Researcher: The target is polyketide cyclase, with this sequence: MGGRFEGTVDIDRPVAEVFAFLANGENDRRFSPRVLEMAKRTDGPTGVGTVYASTVKDAGMKTRREFRITAFDPPGRIRWTEISKNLVTAEGGYDLEPVPGGGTRLRVFNDLEGHGVGKLLVGLALSAARKDADAFARRIKRAVEAS

The starting binder is: SAEQFRKDIQFLLKELQNILPQFPPDEIAKIKFAQRSIKALKKMLKYGVTEEEADRTAQELLDFYEELKREEQ

The two are predicted to dock like this:
């Protein structure tokens, strides 16, 4: 049981710069307030097969999540899938394209799936995430533009 | 493990309790679903359940939610 949420925003930075910021998964803390830690678990620069591990704080509890990069196409496309076992798992991506005037249009999306009792949360989480999706995209914009 | 399963239920209960007050009051189906889900999770913690029993209960609650959404249309 699951579904997708997505947000879109125009960022006043060149596409290569936006891509480089997002390619460094450790920058996720700069726009995802529930993310306490983010660390690359594999050696070398981000690419297909790279694994990131994060610690997320929700409802006063810490959850460890791991994501594998499944597509990495500079300067316009990143995909990931969750490889950790959790009540709600995610996969998603970034799409970037240049826009007239030298900026970047970012689309961020996530597909959520609920497992076992996690089914009780995913539908409600999707509804909330869909309402917050553009604000989330704007947080990414602000983080990129402040770097 | 049984310990991790209990922690998962506790986590889910806390998440639902956190988001329930944030629903607009006209989202009746969501409110009823969240309230029923919270009640079910509390019973699971109190009496214990197998993972299979919890999954069955979760699916029954999702079916209830889908019916409520149809009635709102």
């Amino acid at each position: 049981m699951g579904g997708r949420f997505e947000g879109t925003v125009d960022i006043d930075r060149p596409v290569a710069e936006v891509f480089a910021f997002l390619a460094n998964g450790e920058n996720d803390r700069r726009f995802s307030p529930r993310v306490l830690e983010m660390a690359k678990r594999t050696d070398g620069p981000t690419g297909v097969g790279t694994v990131y591990a994060s610690t997320v704080k929700d409802a006063g509890m810490k959850t460890r999540r791991e994501f594998r990069i499944t597509a990495f196409d500079p300067p316009g496309r990143i995909r990931w899938t969750e490889i950790s076992k959790n009540l709600v798992t995610a996969e998603g991506g970034y799409d970037l394209e240049p826009v007239p005037g030298g900026g970047t249009r970012l689309r961020v999306f996530n597909d959520l799936e609920g497992h076992g009792v996690g089914k009780l949360l995913v539908g409600l989480a999707l509804s909330a995430a869909r309402k917050d999706a553009d604000a989330f995209a704007r947080r990414i914009k602000r983080a990129v533009e402040a770097s | 493990s049984a310990e991790q399963f209990r922690k998962d239920i506790q986590f889910l209960l806390k998440e639902l309790q956190n988001i329930l007050p944030q629903f607009p009051p006209d989202e009746i189906a969501k409110i009823k679903f969240a309230q029923r889900s919270i009640k079910a999770l509390k019973k699971m913690l109190k009496y214990g359940v197998t993972e299979e029993e919890a999954d069955r209960t979760a699916q029954e609650l999702l079916d209830f939610y889908e019916e409520l959404k149809r009635e709102e249309q």

Modeller: All the structures and binding outcomes here are computed predictions, not measurements.

Researcher: How does F33S+S37W in the binder affect the thermodynamic favourability of binding?

Modeller: It is predicted to fall sharply. Binder F33 rests against target L120 and L124, while binder S37 only grazes L120. The mutant has no reliable pose, so its contacts are unknown. Serine may leave the leucines uncovered, or tryptophan may crowd them.

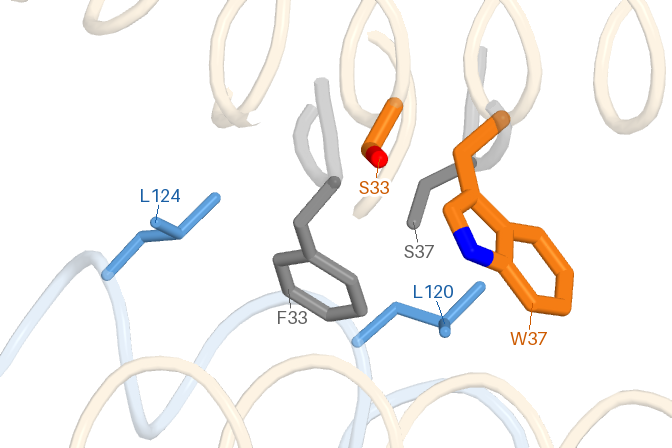
F33S+S37W overlaid on the earlier pose, with old side chains in gray, new ones in orange and target L120 and L124 in blue. The close-ups each come from a single predicted structure, whose polar contacts are dashed; the text counts only contacts that most of the models share.

Researcher: Is S37I+L62E a poorer binder than the working design, still the starting sequence?

Modeller: Yes, a far poorer one by prediction. Binder L62 originally lies against target K119. Glutamate could in principle pair with that lysine, but no dependable pose emerges. Lost nonpolar contact and added bulk at binder position 37 are both possible causes.

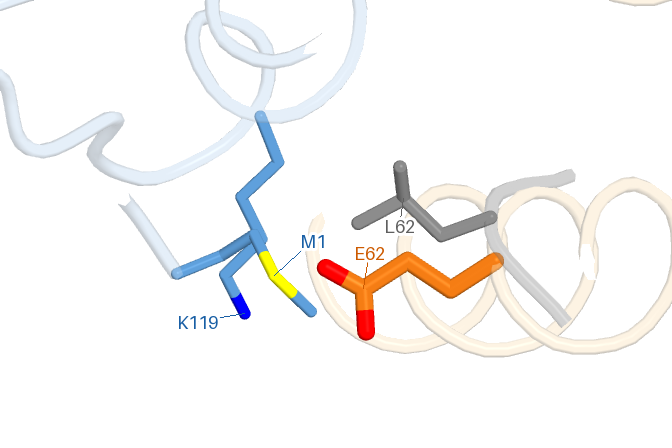
L62E overlaid on the earlier pose, with target M1 and K119.

Researcher: Relative to the working design, does K14N bind more tightly or more loosely?

Modeller: Neither; predicted affinity is about the same. Binder K14 touches target A59 and hydrogen-bonds to its backbone, whereas asparagine just brushes target M61. That hydrogen bond seems dispensable, but the replacement is not kept.

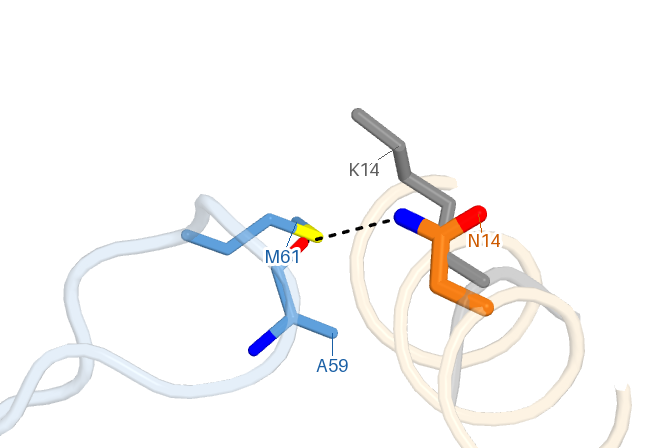
K14N with target A59 and M61.

Researcher: What does D55H+A58K do to the favourability of binding?

Modeller: It drops steeply in the prediction. Binder D55 forms a salt bridge with target K119, and binder A58 sits against target L120. The mutant cannot be placed with confidence, but removing an acid and adding a lysine near K119 plausibly turns attraction into repulsion.

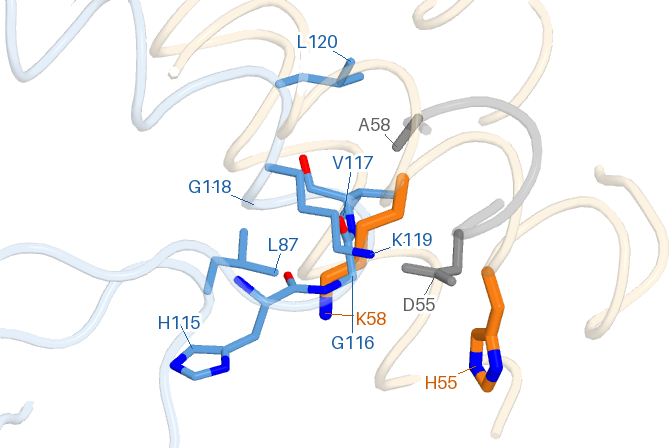
D55H+A58K overlaid on the earlier pose, with target residues including V117, K119 and L120.

Researcher: Does L16T+F33M make a poorer binder?

Modeller: Yes, it is predicted to be much poorer. Binder L16, in the first helix, meets target L121, and binder F33, in the second, covers target L120 and L124. No clear pose results. A small polar threonine and a flexible methionine may cover these leucines less well, though their effects cannot be separated.

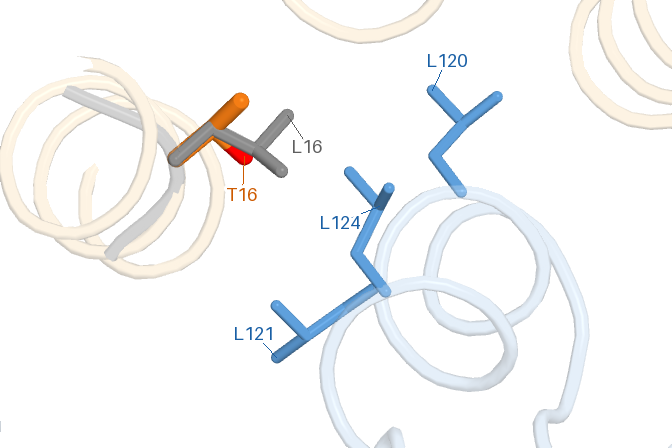
L16T overlaid on the earlier pose, with target L120, L121 and L124.

Researcher: Is F11Q+L12F tighter or looser than the working design?

Modeller: Looser, as modelled. In the binder's first helix, F11 lies against target D58 and M61, and L12 nestles among target V117, L120 and L121. The new contacts are uncertain. Glutamine gives up an aromatic surface, and phenylalanine may fit the leucine's space badly.

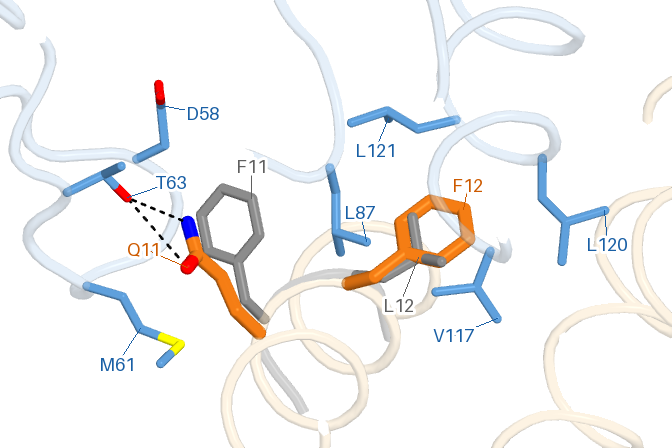
F11Q+L12F with target residues including D58, M61, V117, L120 and L121.

Researcher: How does the favourability of binding respond to I19A+M44L?

Modeller: It is expected to go down. Binder I19 touches target L124, while binder M44 has no consistent target contact. Shortening the isoleucine could cost hydrophobic contact, but the mutant's pose is unresolved and M44L may also contribute.

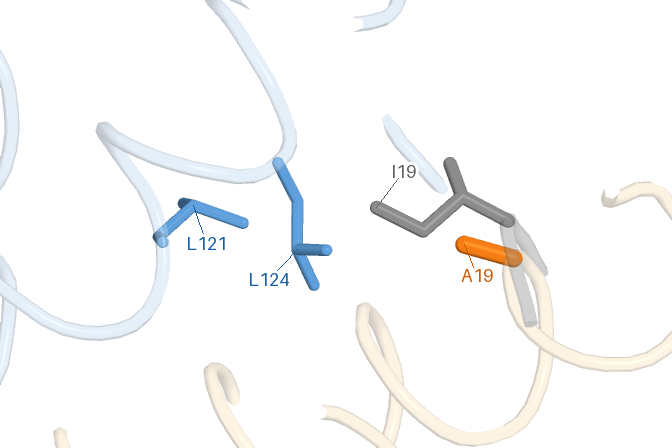
I19A with target L121 and L124.

Researcher: Is L12R alone a poorer binder than the working design?

Modeller: Yes, predicted binding is far poorer. Binder L12 occupies the nonpolar patch of target V117, L120 and L121, and with arginine no trustworthy pose is found. Burying a long, charged side chain there is probably costly.

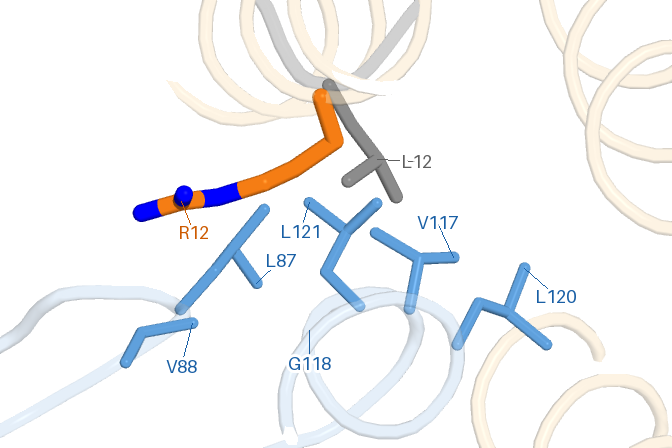
L12R with target residues including V117, L120 and L121.

Researcher: Does D8L+S37M tighten or loosen binding?

Modeller: It loosens predicted binding greatly. Binder D8 contacts target L87, and binder S37 sits at the edge of target L120. The mutant has no settled pose. Every mutant that enlarges S37 fares badly, which suggests limited room, but each carries another replacement too.

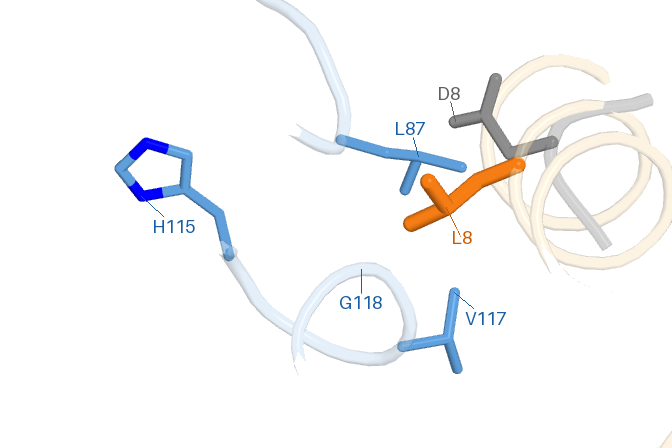
D8L overlaid on the earlier pose, with target L87, H115, V117 and G118.

Researcher: What happens to the favourability of binding with L12G+D55I?

Modeller: It is computed to fall a long way. The new arrangement is uncertain, but glycine removes the side chain that meets target V117, L120 and L121, and may destabilize the binder's first helix. Isoleucine, in the third helix, cannot keep the salt bridge to target K119.

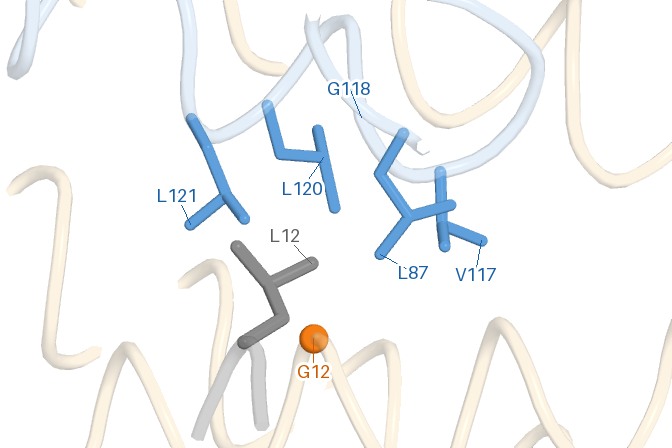
L12G with target residues including V117, L120 and L121.

Researcher: Is E15A a poorer binder than the working design?

Modeller: No, it is predicted to be far better. Binder E15 touches target D58, A59 and L121 and hydrogen-bonds to the A59 backbone, but this puts its negative charge beside that of D58. Alanine only skims target A59, M61 and L121. Binder F11 also loses contact with target D58, and binder K14 stops resting on target A59. Relief of the repulsion probably outweighs these losses. E15A enters the working design.

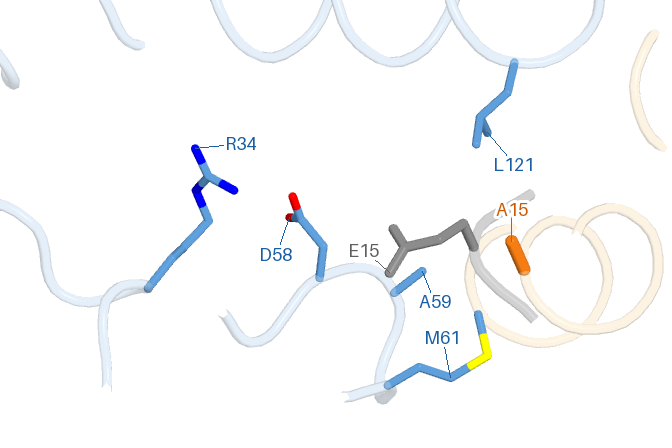
E15A with target residues including D58, A59, M61 and L121.

Researcher: Against this new working design, is L12W+A15I tighter or looser?

Modeller: Much looser, according to the prediction. Binder W12 reaches target L87 and keeps L121, but gives up the leucine's contacts with target V117 and L120. Binder I15 makes no consistent contact where alanine made light ones. The bulky indole may suit the patch poorly, though isoleucine could share the blame.

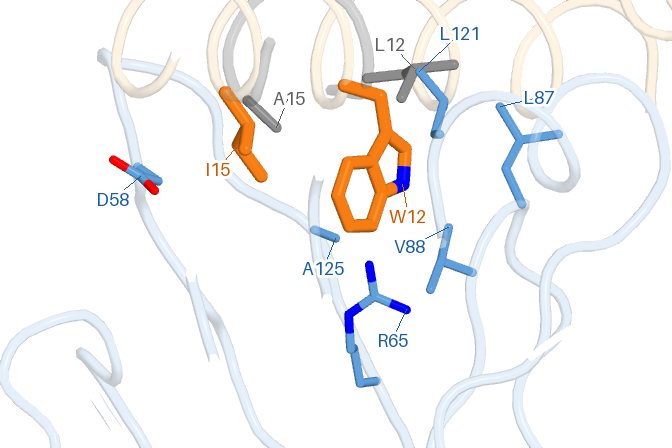
L12W+A15I with the old binder overlaid on the new pose, near target residues including D58, L87 and L121.

Researcher: How does I19Y affect the favourability of binding?

Modeller: It goes down in the model. In the working design, binder I19 now rests on target A59. Tyrosine keeps that contact, reaches target L121 and hydrogen-bonds to target D58, so the contacts do not explain the decline.

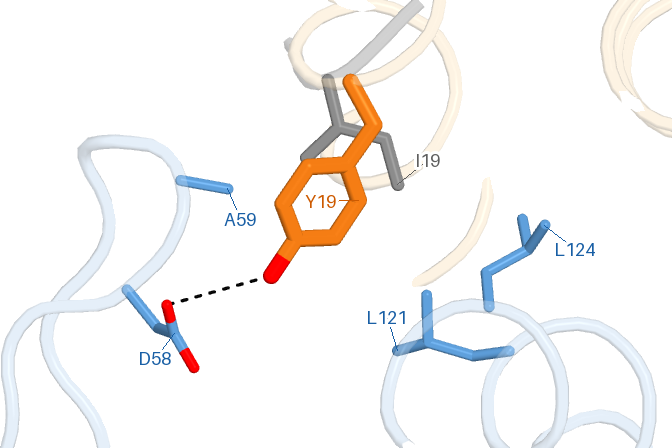
I19Y with target D58, A59, L121 and L124.

Researcher: Does L12R+L62Y bind more poorly than the working design?

Modeller: Yes, it is expected to bind far more poorly. Binder R12 trades target L120 for L87, and binder Y62 leaves target K119 for M1 and V122. Binder L16, S37 and L41 gain contacts with target L121, L120 and V117 respectively, while binder K30 loses its hydrogen bond to target S127. L12R alone is damaging in the starting design, so its charge is a likely contributor.

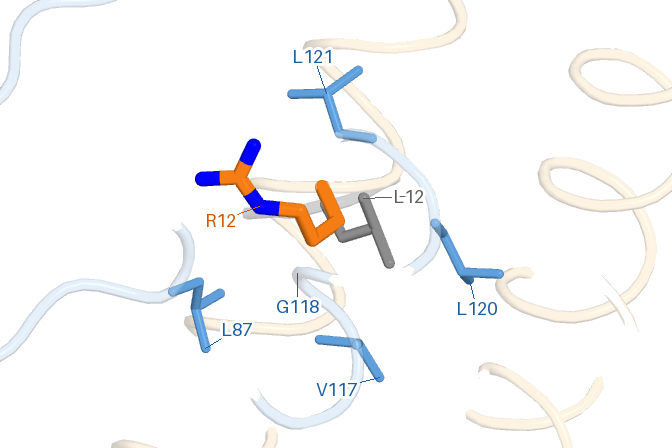
L12R with target residues including L87, V117, L120 and L121.

Researcher: Is F33Y+A58V a tighter or a looser binder?

Modeller: Tighter, by prediction. Binder Y33 keeps the ring against target L120 and L124 and adds a hydrogen bond to the L120 backbone. Binder V58 extends alanine's contact with target L120 to V117 and K119. Binder L41 also picks up target L120, although the salt bridge from binder D55 to target K119 is lost. These modest enlargements may improve the fit, but neither can be credited alone. Both join E15A in the working design.

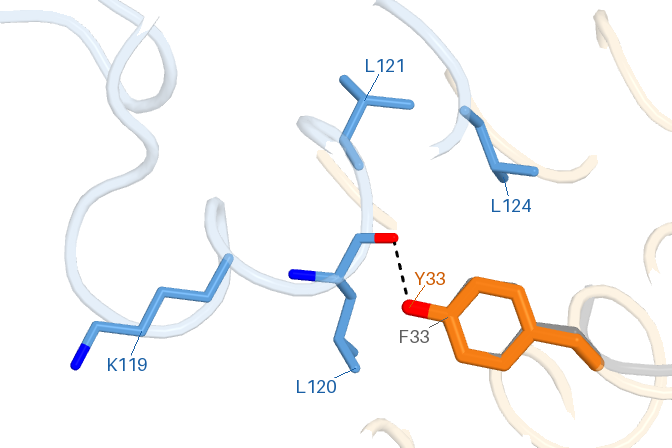
F33Y with target K119, L120, L121 and L124.

Researcher: From there, how does L12Y+L62F change the favourability of binding?

Modeller: A large decrease is predicted. Binder Y12 loses target L120, keeps V117 and L121, and spreads onto L87, V88 and G118. Binder F62 moves from target K119 to M1, and binder L16 gains target L121. The rings find new neighbours, but perhaps fit less snugly than the leucines.

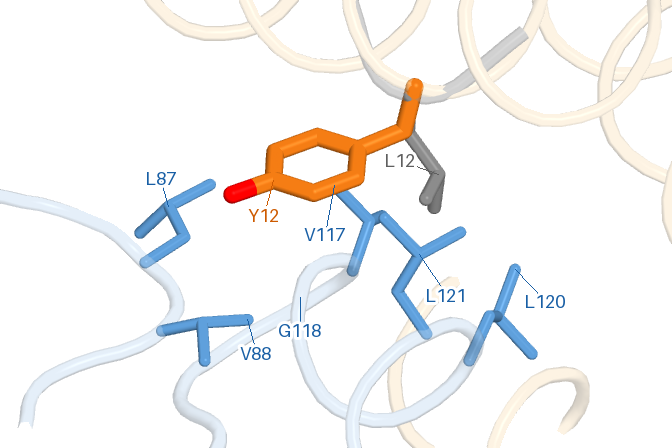
L12Y with target L87, V88, V117, G118, L120 and L121.

Researcher: Is D8L+E27Y poorer than the working design?

Modeller: Yes, modelled binding is much poorer. Binder L8 touches target L87 as aspartate does. In a binder loop, E27Y exchanges a salt bridge with target K131 for a hydrogen bond. Binder F5 gains target V117, binder Y65 loses target L124, and binder K30 is no longer near the like charge of K131. Losing the charge pair may matter, but D8L appears in another failing mutant too.

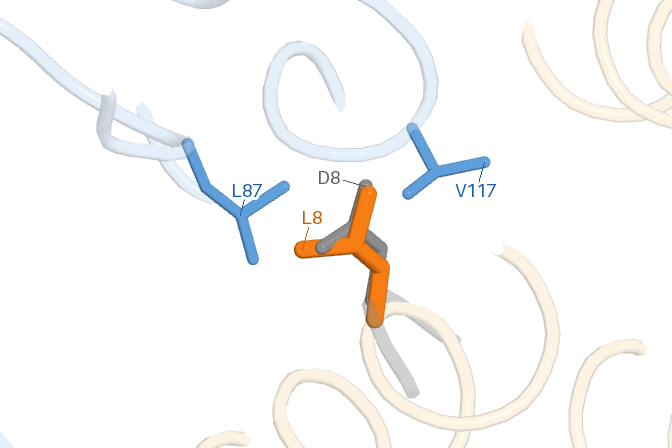
D8L with target L87 and V117.

Researcher: Does K30Y bind more tightly or more loosely than the working design?

Modeller: More loosely, in the prediction. Binder K30 lies on target L124 and hydrogen-bonds to target S127, close to the positive charge of target K131. Tyrosine keeps both interactions and removes the like charge, so its own contacts do not explain the result. Binder Y65 does lose target L124, which may contribute.

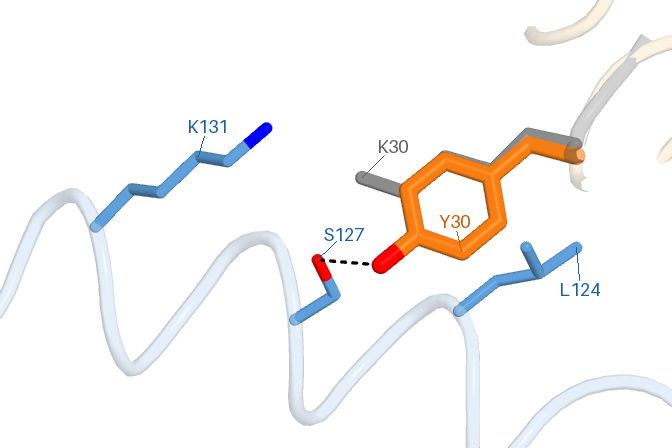
K30Y with target L124, S127 and K131.

Researcher: Which design ranks best overall?

Modeller: The one carrying E15A+F33Y+A58V, which has a confidently modelled interface and is predicted to bind far better than the start. Its sequence is: SAEQFRKDIQFLLKALQNILPQFPPDEIAKIKYAQRSIKALKKMLKYGVTEEEADRTVQELLDFYEELKREEQ

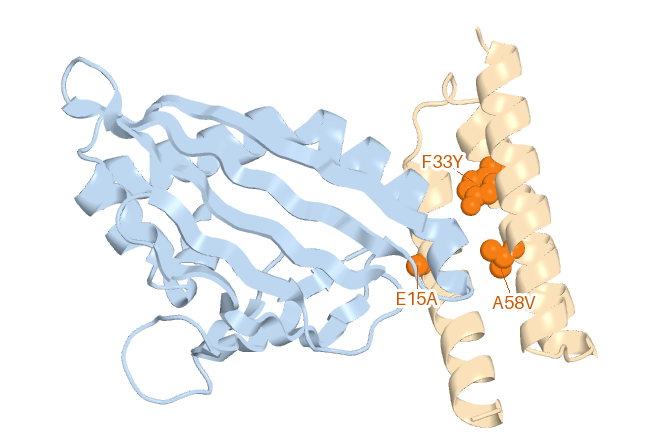
The whole final complex, with the target pale blue, the binder pale orange and the E15A+F33Y+A58V side chains as orange spheres.

Researcher: What does this target want from a binder?

Modeller: The predictions favor well-fitted nonpolar cover for target V117, L120, L121 and L124. In the binder, that means leucine at 12 and tyrosine at 33 together with valine at 58, supported by F23, L41, L61 and Y65. They also favor a small, uncharged residue at binder position 15, near target D58.

Around that core, the best design keeps binder F11 on target M61, binder I19 on target A59 and binder L62 on target K119. Binder K30 and E27 supply polar links to target S127 and K131 respectively, while binder position 14 tolerates asparagine.

The predictions argue against binder glutamate at 15, arginine at 12 and tyrosine at 19 or 30. On the weaker evidence of paired replacements, they also disfavor glycine or aromatics at 12, leucine at 8, bulk at 37, lysine at 58, and acidic or aromatic residues at 62.